Designing a minibinder against Sm D2

A phenylalanine on a beta strand sits at the heart of this site on the small nuclear ribonucleoprotein Sm D2, with polar and charged residues nearby. The binder has 86 residues. All structures and binding effects here are computed estimates that only experiments could confirm.

Target: MSTDPKIQCTVSLNRDLLNKPKSELTEYEVALVEEHELTAGPLSLLQTATRTHTQVLISCRNNRKLLARVKAFDRHCNMVLENVKEMWTEKPKGGKGRGVNKDRFISKMFLRGDSVILVLLS

Starting binder: DEEFRAVLAGLTRRIFDMISEIRGRPVERVEFDPDDESRLRVYYYDDDEERREEPDYILVEDVERLSDDEEMAEGSEILFELVRQQ

That phenylalanine is the target's F110. The binder's first strand pairs with the target backbone from K108 to R112, while its first helix lies across target residues K71, A72, N78, V80 and F110. Each round makes changes to the best binder so far, the incumbent.

Round 1: what does T12->I/I15->L/S20->D do in the first helix?

Result: The modelled interaction gets stronger, and this becomes the incumbent. T12 reaches only the target's N78, whereas the greasier I12 also meets A72, F73, M79 and V80. L15 keeps its contact with target F110, and D20 adds a salt bridge to target R112. Both additions plausibly help, but neither is tested alone.

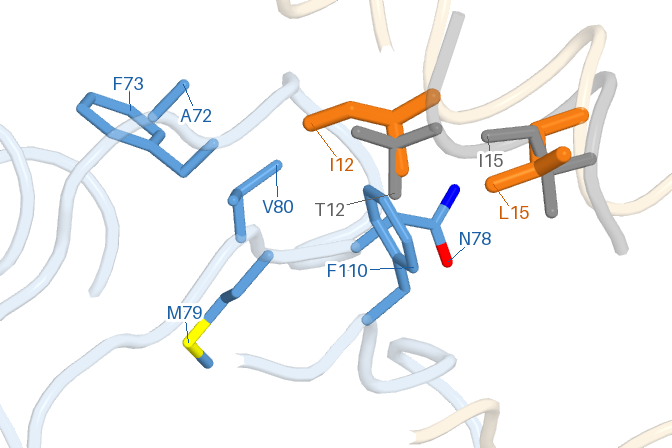
T12->I and I15->L near target A72, N78, V80 and F110, with old side chains gray, new ones orange and target residues blue. The close-ups each come from a single predicted structure, whose polar contacts are dashed; the text goes by what most predictions agree on, which may be fewer bonds.

Round 2: what about R5->L, early in that helix?

Result: Affinity is expected to fall, so the incumbent stays. R5 rests against the target's T50, while leucine only grazes T50, K71 and A72, perhaps for lack of reach.

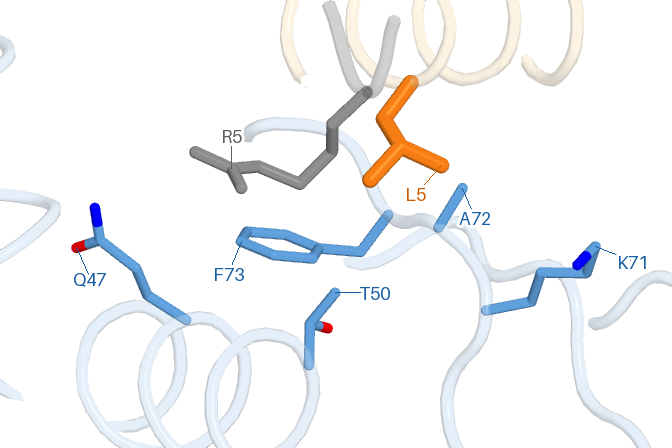
R5->L with target T50, K71 and A72.

Round 3: how does R13->Q, also in the first helix, fare?

Result: It is predicted to be advantageous and is carried forward. R13 hydrogen-bonds to the target's H76 but sits near the positive R75. Neutral glutamine bonds to target N78 instead, and binder F16 regains contact with N78. Relief of charge repulsion is a likely contributor.

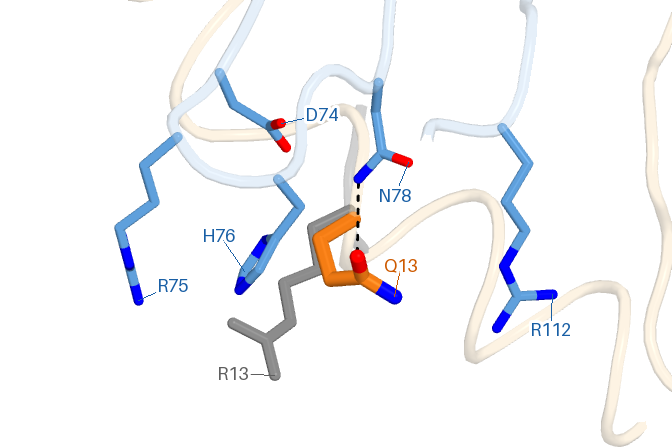
R13->Q with target R75, H76 and N78.

Round 4: what happens with L8->D/F16->E/E28->A?

Result: The set is predicted to destabilize the complex greatly and is dropped. The pose shifts, and D8 loses the target's K71 and A72. E16 forms a salt bridge with target R112 but gives up N78, F110 and L111, while A28 loses a hydrogen bond to target S115. Charges probably substitute poorly for the helix's hydrophobic face.

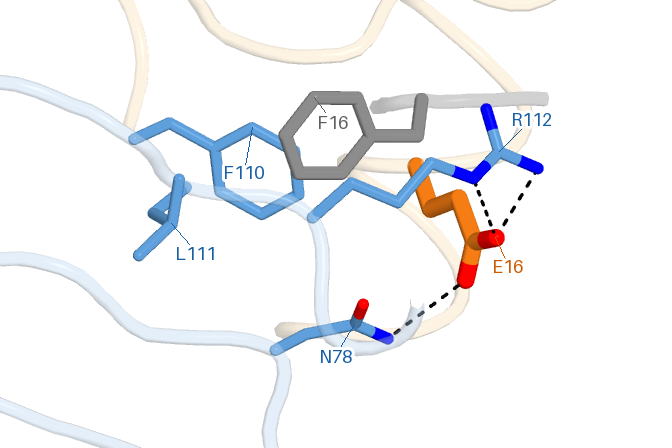
F16->E with target N78, F110, L111 and R112.

Round 5: how about F16->W/L79->F/V83->I, across the first and fourth helices?

Result: The modelled interaction gets much weaker, and the incumbent stands. W16 and I83 keep their target neighbors, and F79 adds the target's V80. However, binder I12 loses target M79 and L15 loses F110, suggesting that the extra bulk disturbs nearby packing.

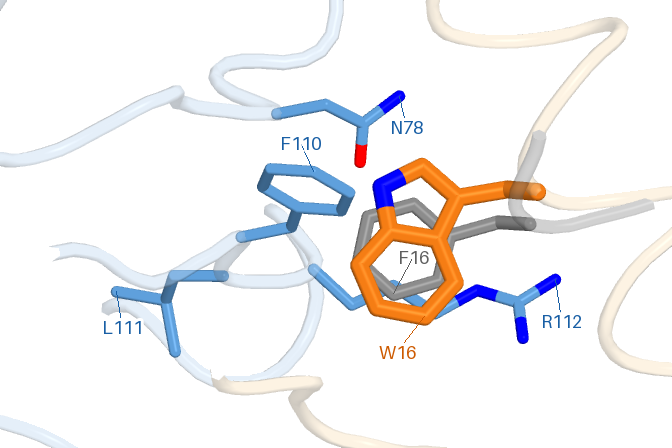
F16->W with target N78, F110, L111 and R112.

Round 6: what comes of I12->L/R29->Y/F32->Y?

Result: These changes are predicted to be very damaging and are discarded. L12 holds only N78 and M79 of the target. On the first strand, Y29 trades a salt bridge with target E86 for hydrogen bonds to E86 and R104. Y32 loses target F110 and the backbone bond to K108. The blame cannot be assigned to one change.

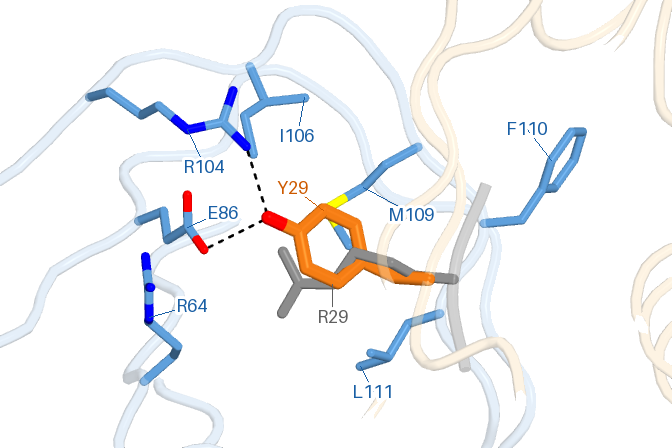
R29->Y with target E86, R104, M109 and L111.

Round 7: and L8->R/I12->V/Y45->H?

Result: A large drop in affinity is expected, so the incumbent remains. R8 leaves the target's K71 and A72, and the smaller V12 reaches only N78. In a binder loop, H45 hydrogen-bonds to target S115 but loses R112 and D114. Thinner packing at all three positions may be the cause.

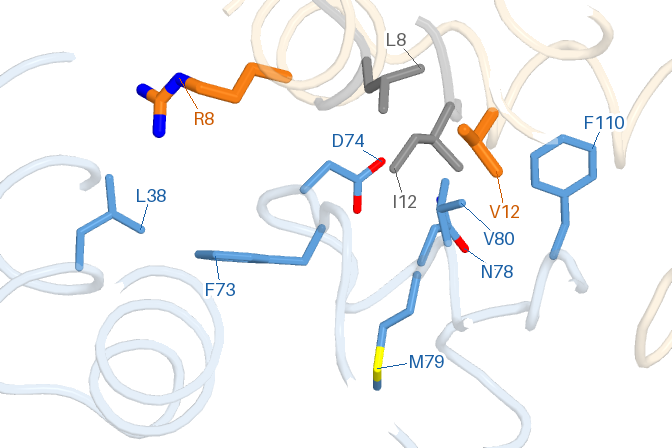
I12->V and L8->R with target L38, F73, N78 and V80.

Round 8: what does F16->W do alone?

Result: It is predicted to destabilize the complex severely and is rejected. Tryptophan touches the same target residues as phenylalanine, yet binder I12 loses target M79 and binder V83 loses target V80. The larger ring may wedge the surfaces apart, and could by itself account for round 5.

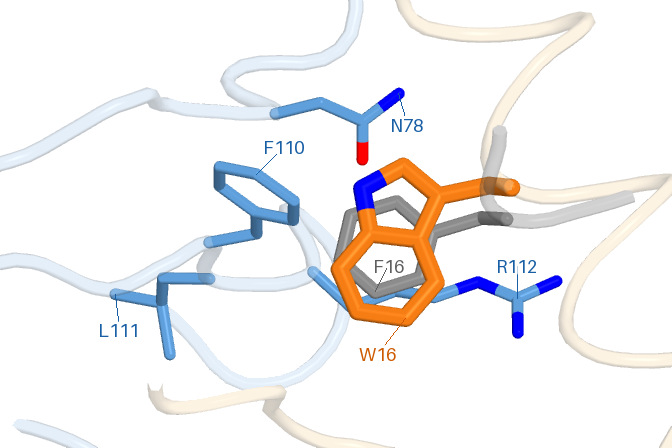
F16->W alone, with target N78, F110, L111 and R112.

Round 9: what follows from F16->V/E28->Q/L79->Q?

Result: The prediction is much worse, and the incumbent is kept. No reliable bound arrangement emerges, so the new contacts cannot be read. F16 and L79 both lean on the target's F110 in the incumbent, and a smaller or polar replacement may leave that ring poorly covered.

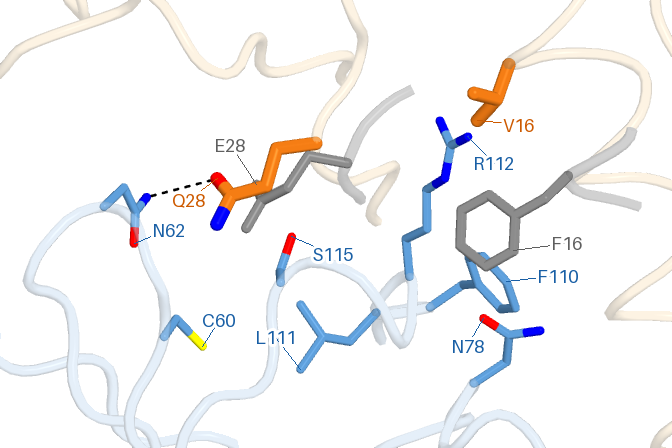
E28->Q and F16->V with target N62, F110, R112 and S115.

Round 10: does D17->E in the first helix matter?

Result: It is predicted to be tolerated, with no real gain, and is not adopted. D17 only brushes the target's R112, and E17 has no consistent partner, so little seems to be at stake.

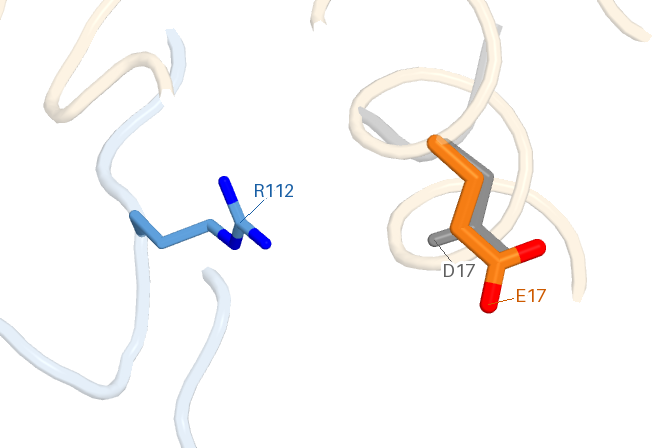
D17->E with target R112.

Round 11: where does I12->L/E28->K/L82->E lead?

Result: The modelled interaction weakens sharply, leaving the incumbent in place. L12 gains the target's D74 but again loses A72 and F73. K28 keeps its backbone bond to target R112 but loses S115. A new salt bridge from E82, in the fourth helix, to target K71 does not rescue the set.

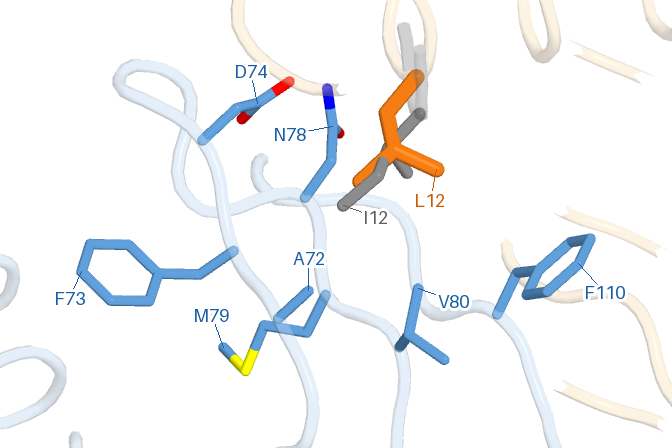
I12->L with target A72, F73, D74, N78, M79 and V80.

Round 12: what does F32->Y do by itself?

Result: It is expected to reduce affinity and is set aside. Y32 keeps the target's K108, backbone bond included, but loses F110, as does binder F80. The added hydroxyl may sit poorly in this hydrophobic cluster.

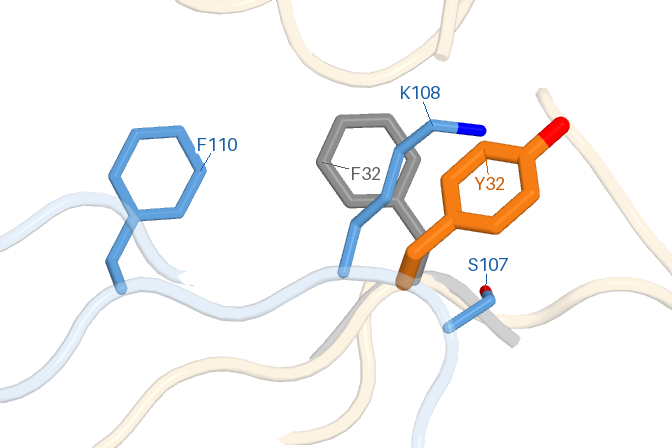
F32->Y with target K108 and F110.

Round 13: how does R5->L/L8->N/R29->Y turn out?

Result: The combination is predicted to be damaging and is not kept. L5 loses the target's T50 and a bond to the K71 backbone, while N8 leaves K71 and A72. Y29 again bonds to target E86 and R104. The loosened helix may explain the loss, since R5->L is unfavorable alone.

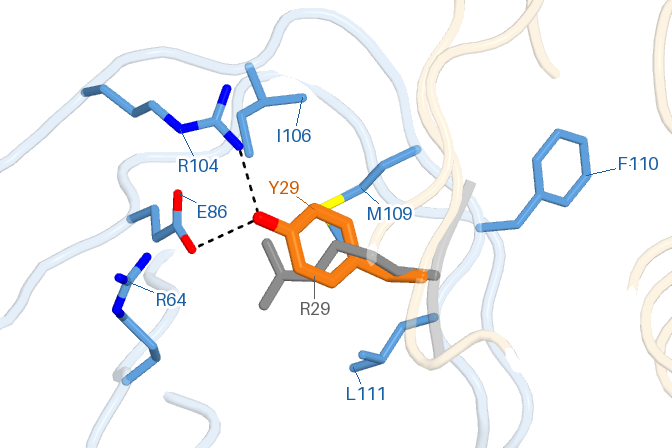
R29->Y with target E86, R104, M109 and L111.

Round 14: what is the effect of A9->G/L79->I/R84->E?

Result: The modelled interaction gets weaker, so the incumbent holds. I79 still meets the target's F110, and G9 and E84 lose only glancing contacts. That explains little, though glycine does tend to destabilize helices.

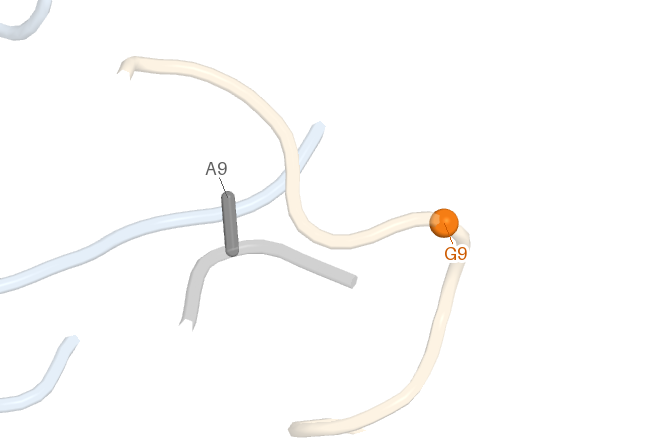
A9->G, with the old binder laid onto the new pose and no target residue close enough to draw.

Round 15: what about R29->L/V60->I/V83->L?

Result: Lower affinity is expected, and the changes are dropped. L29 keeps the target's M109 but loses both the E86 salt bridge and the repulsion from R104. L83 loses target V80, while position 60, in the third helix, stays off the interface. No single cause stands out.

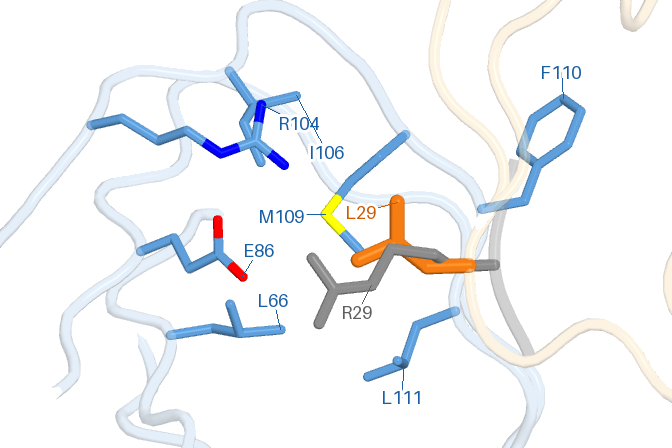
R29->L with target E86, R104 and M109.

Round 16: how does L11->F/R29->S/E53->R fare?

Result: It is predicted to stabilize the complex and becomes the incumbent. S29 touches the target's L111, giving up the E86 salt bridge and the repulsion from R104. In the second helix, R53 gains a salt bridge to target E90, and R52 picks up E86. F11, like L11, has no lasting target contact. Better charge pairing may outweigh binder F32 losing target F110 and its backbone bond to K108, though no change is isolated.

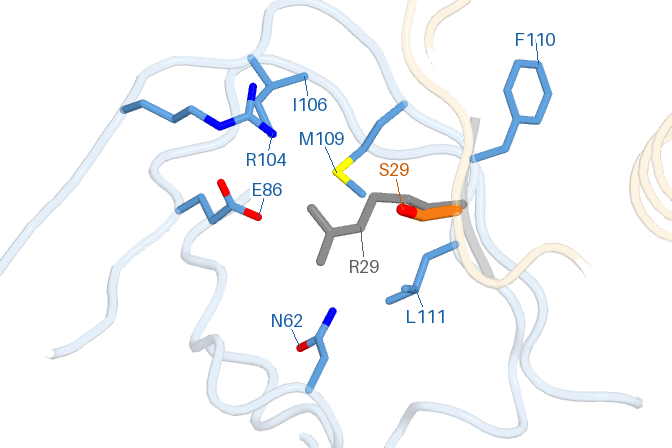
R29->S with target E86, R104, M109 and L111.

Round 17: what does R5->V do?

Result: It is predicted to be highly damaging and is rejected. R5 now lies against the target's T50, K71 and A72, and valine holds none of them. Binder L8 also loses target K71, and I12 loses A72. As with leucine, a shorter side chain seems unable to anchor this end of the helix.

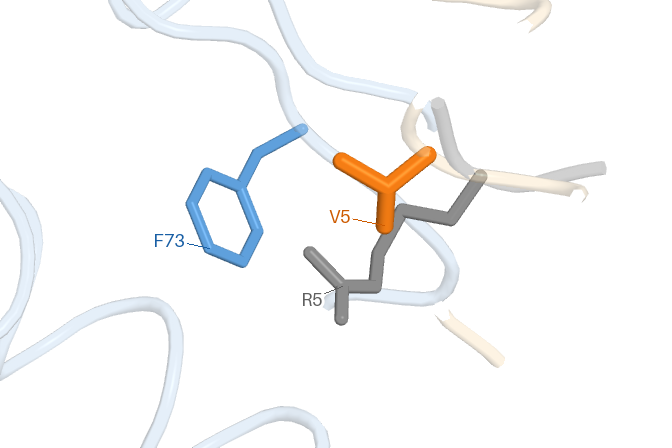
R5->V with target F73, the old binder laid onto the new pose.

The best design is the one from round 16, carrying T12->I/I15->L/S20->D, R13->Q and L11->F/R29->S/E53->R. Its interface is confidently modelled, and its predicted binding is far better than the starting binder's.

Final binder: DEEFRAVLAGFIQRLFDMIDEIRGRPVESVEFDPDDESRLRVYYYDDDEERRREPDYILVEDVERLSDDEEMAEGSEILFELVRQQ

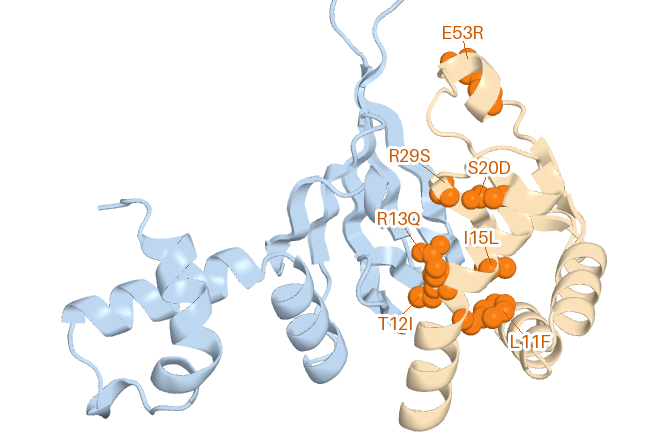
The final complex, target pale blue and binder pale orange, with side chains that differ from the start as orange spheres.

For this target, the predictions favor a closely fitted hydrophobic helix face. Binder L8 and I12 cover the target's A72 and V80, while L15 and F16 meet F110. Beside that face, they favor a long arginine at binder position 5 and a neutral hydrogen-bonding glutamine at 13. Binder residues 28 and 30 pair with the target backbone at R112 and F110. Around the rim, the favored design matches charges, with binder D20, E31, R52 and R53 facing target R112, R104, E86 and E90 respectively, although none of these pairs is tested alone.

The clearest things to avoid are tryptophan at binder position 16, tyrosine at 32, and leucine or valine at 5. Polar residues at 8 and leucine or valine at 12 also look unfavorable, but appear only alongside other changes. In these models, a new salt bridge does not make up for disturbed hydrophobic packing along the first helix.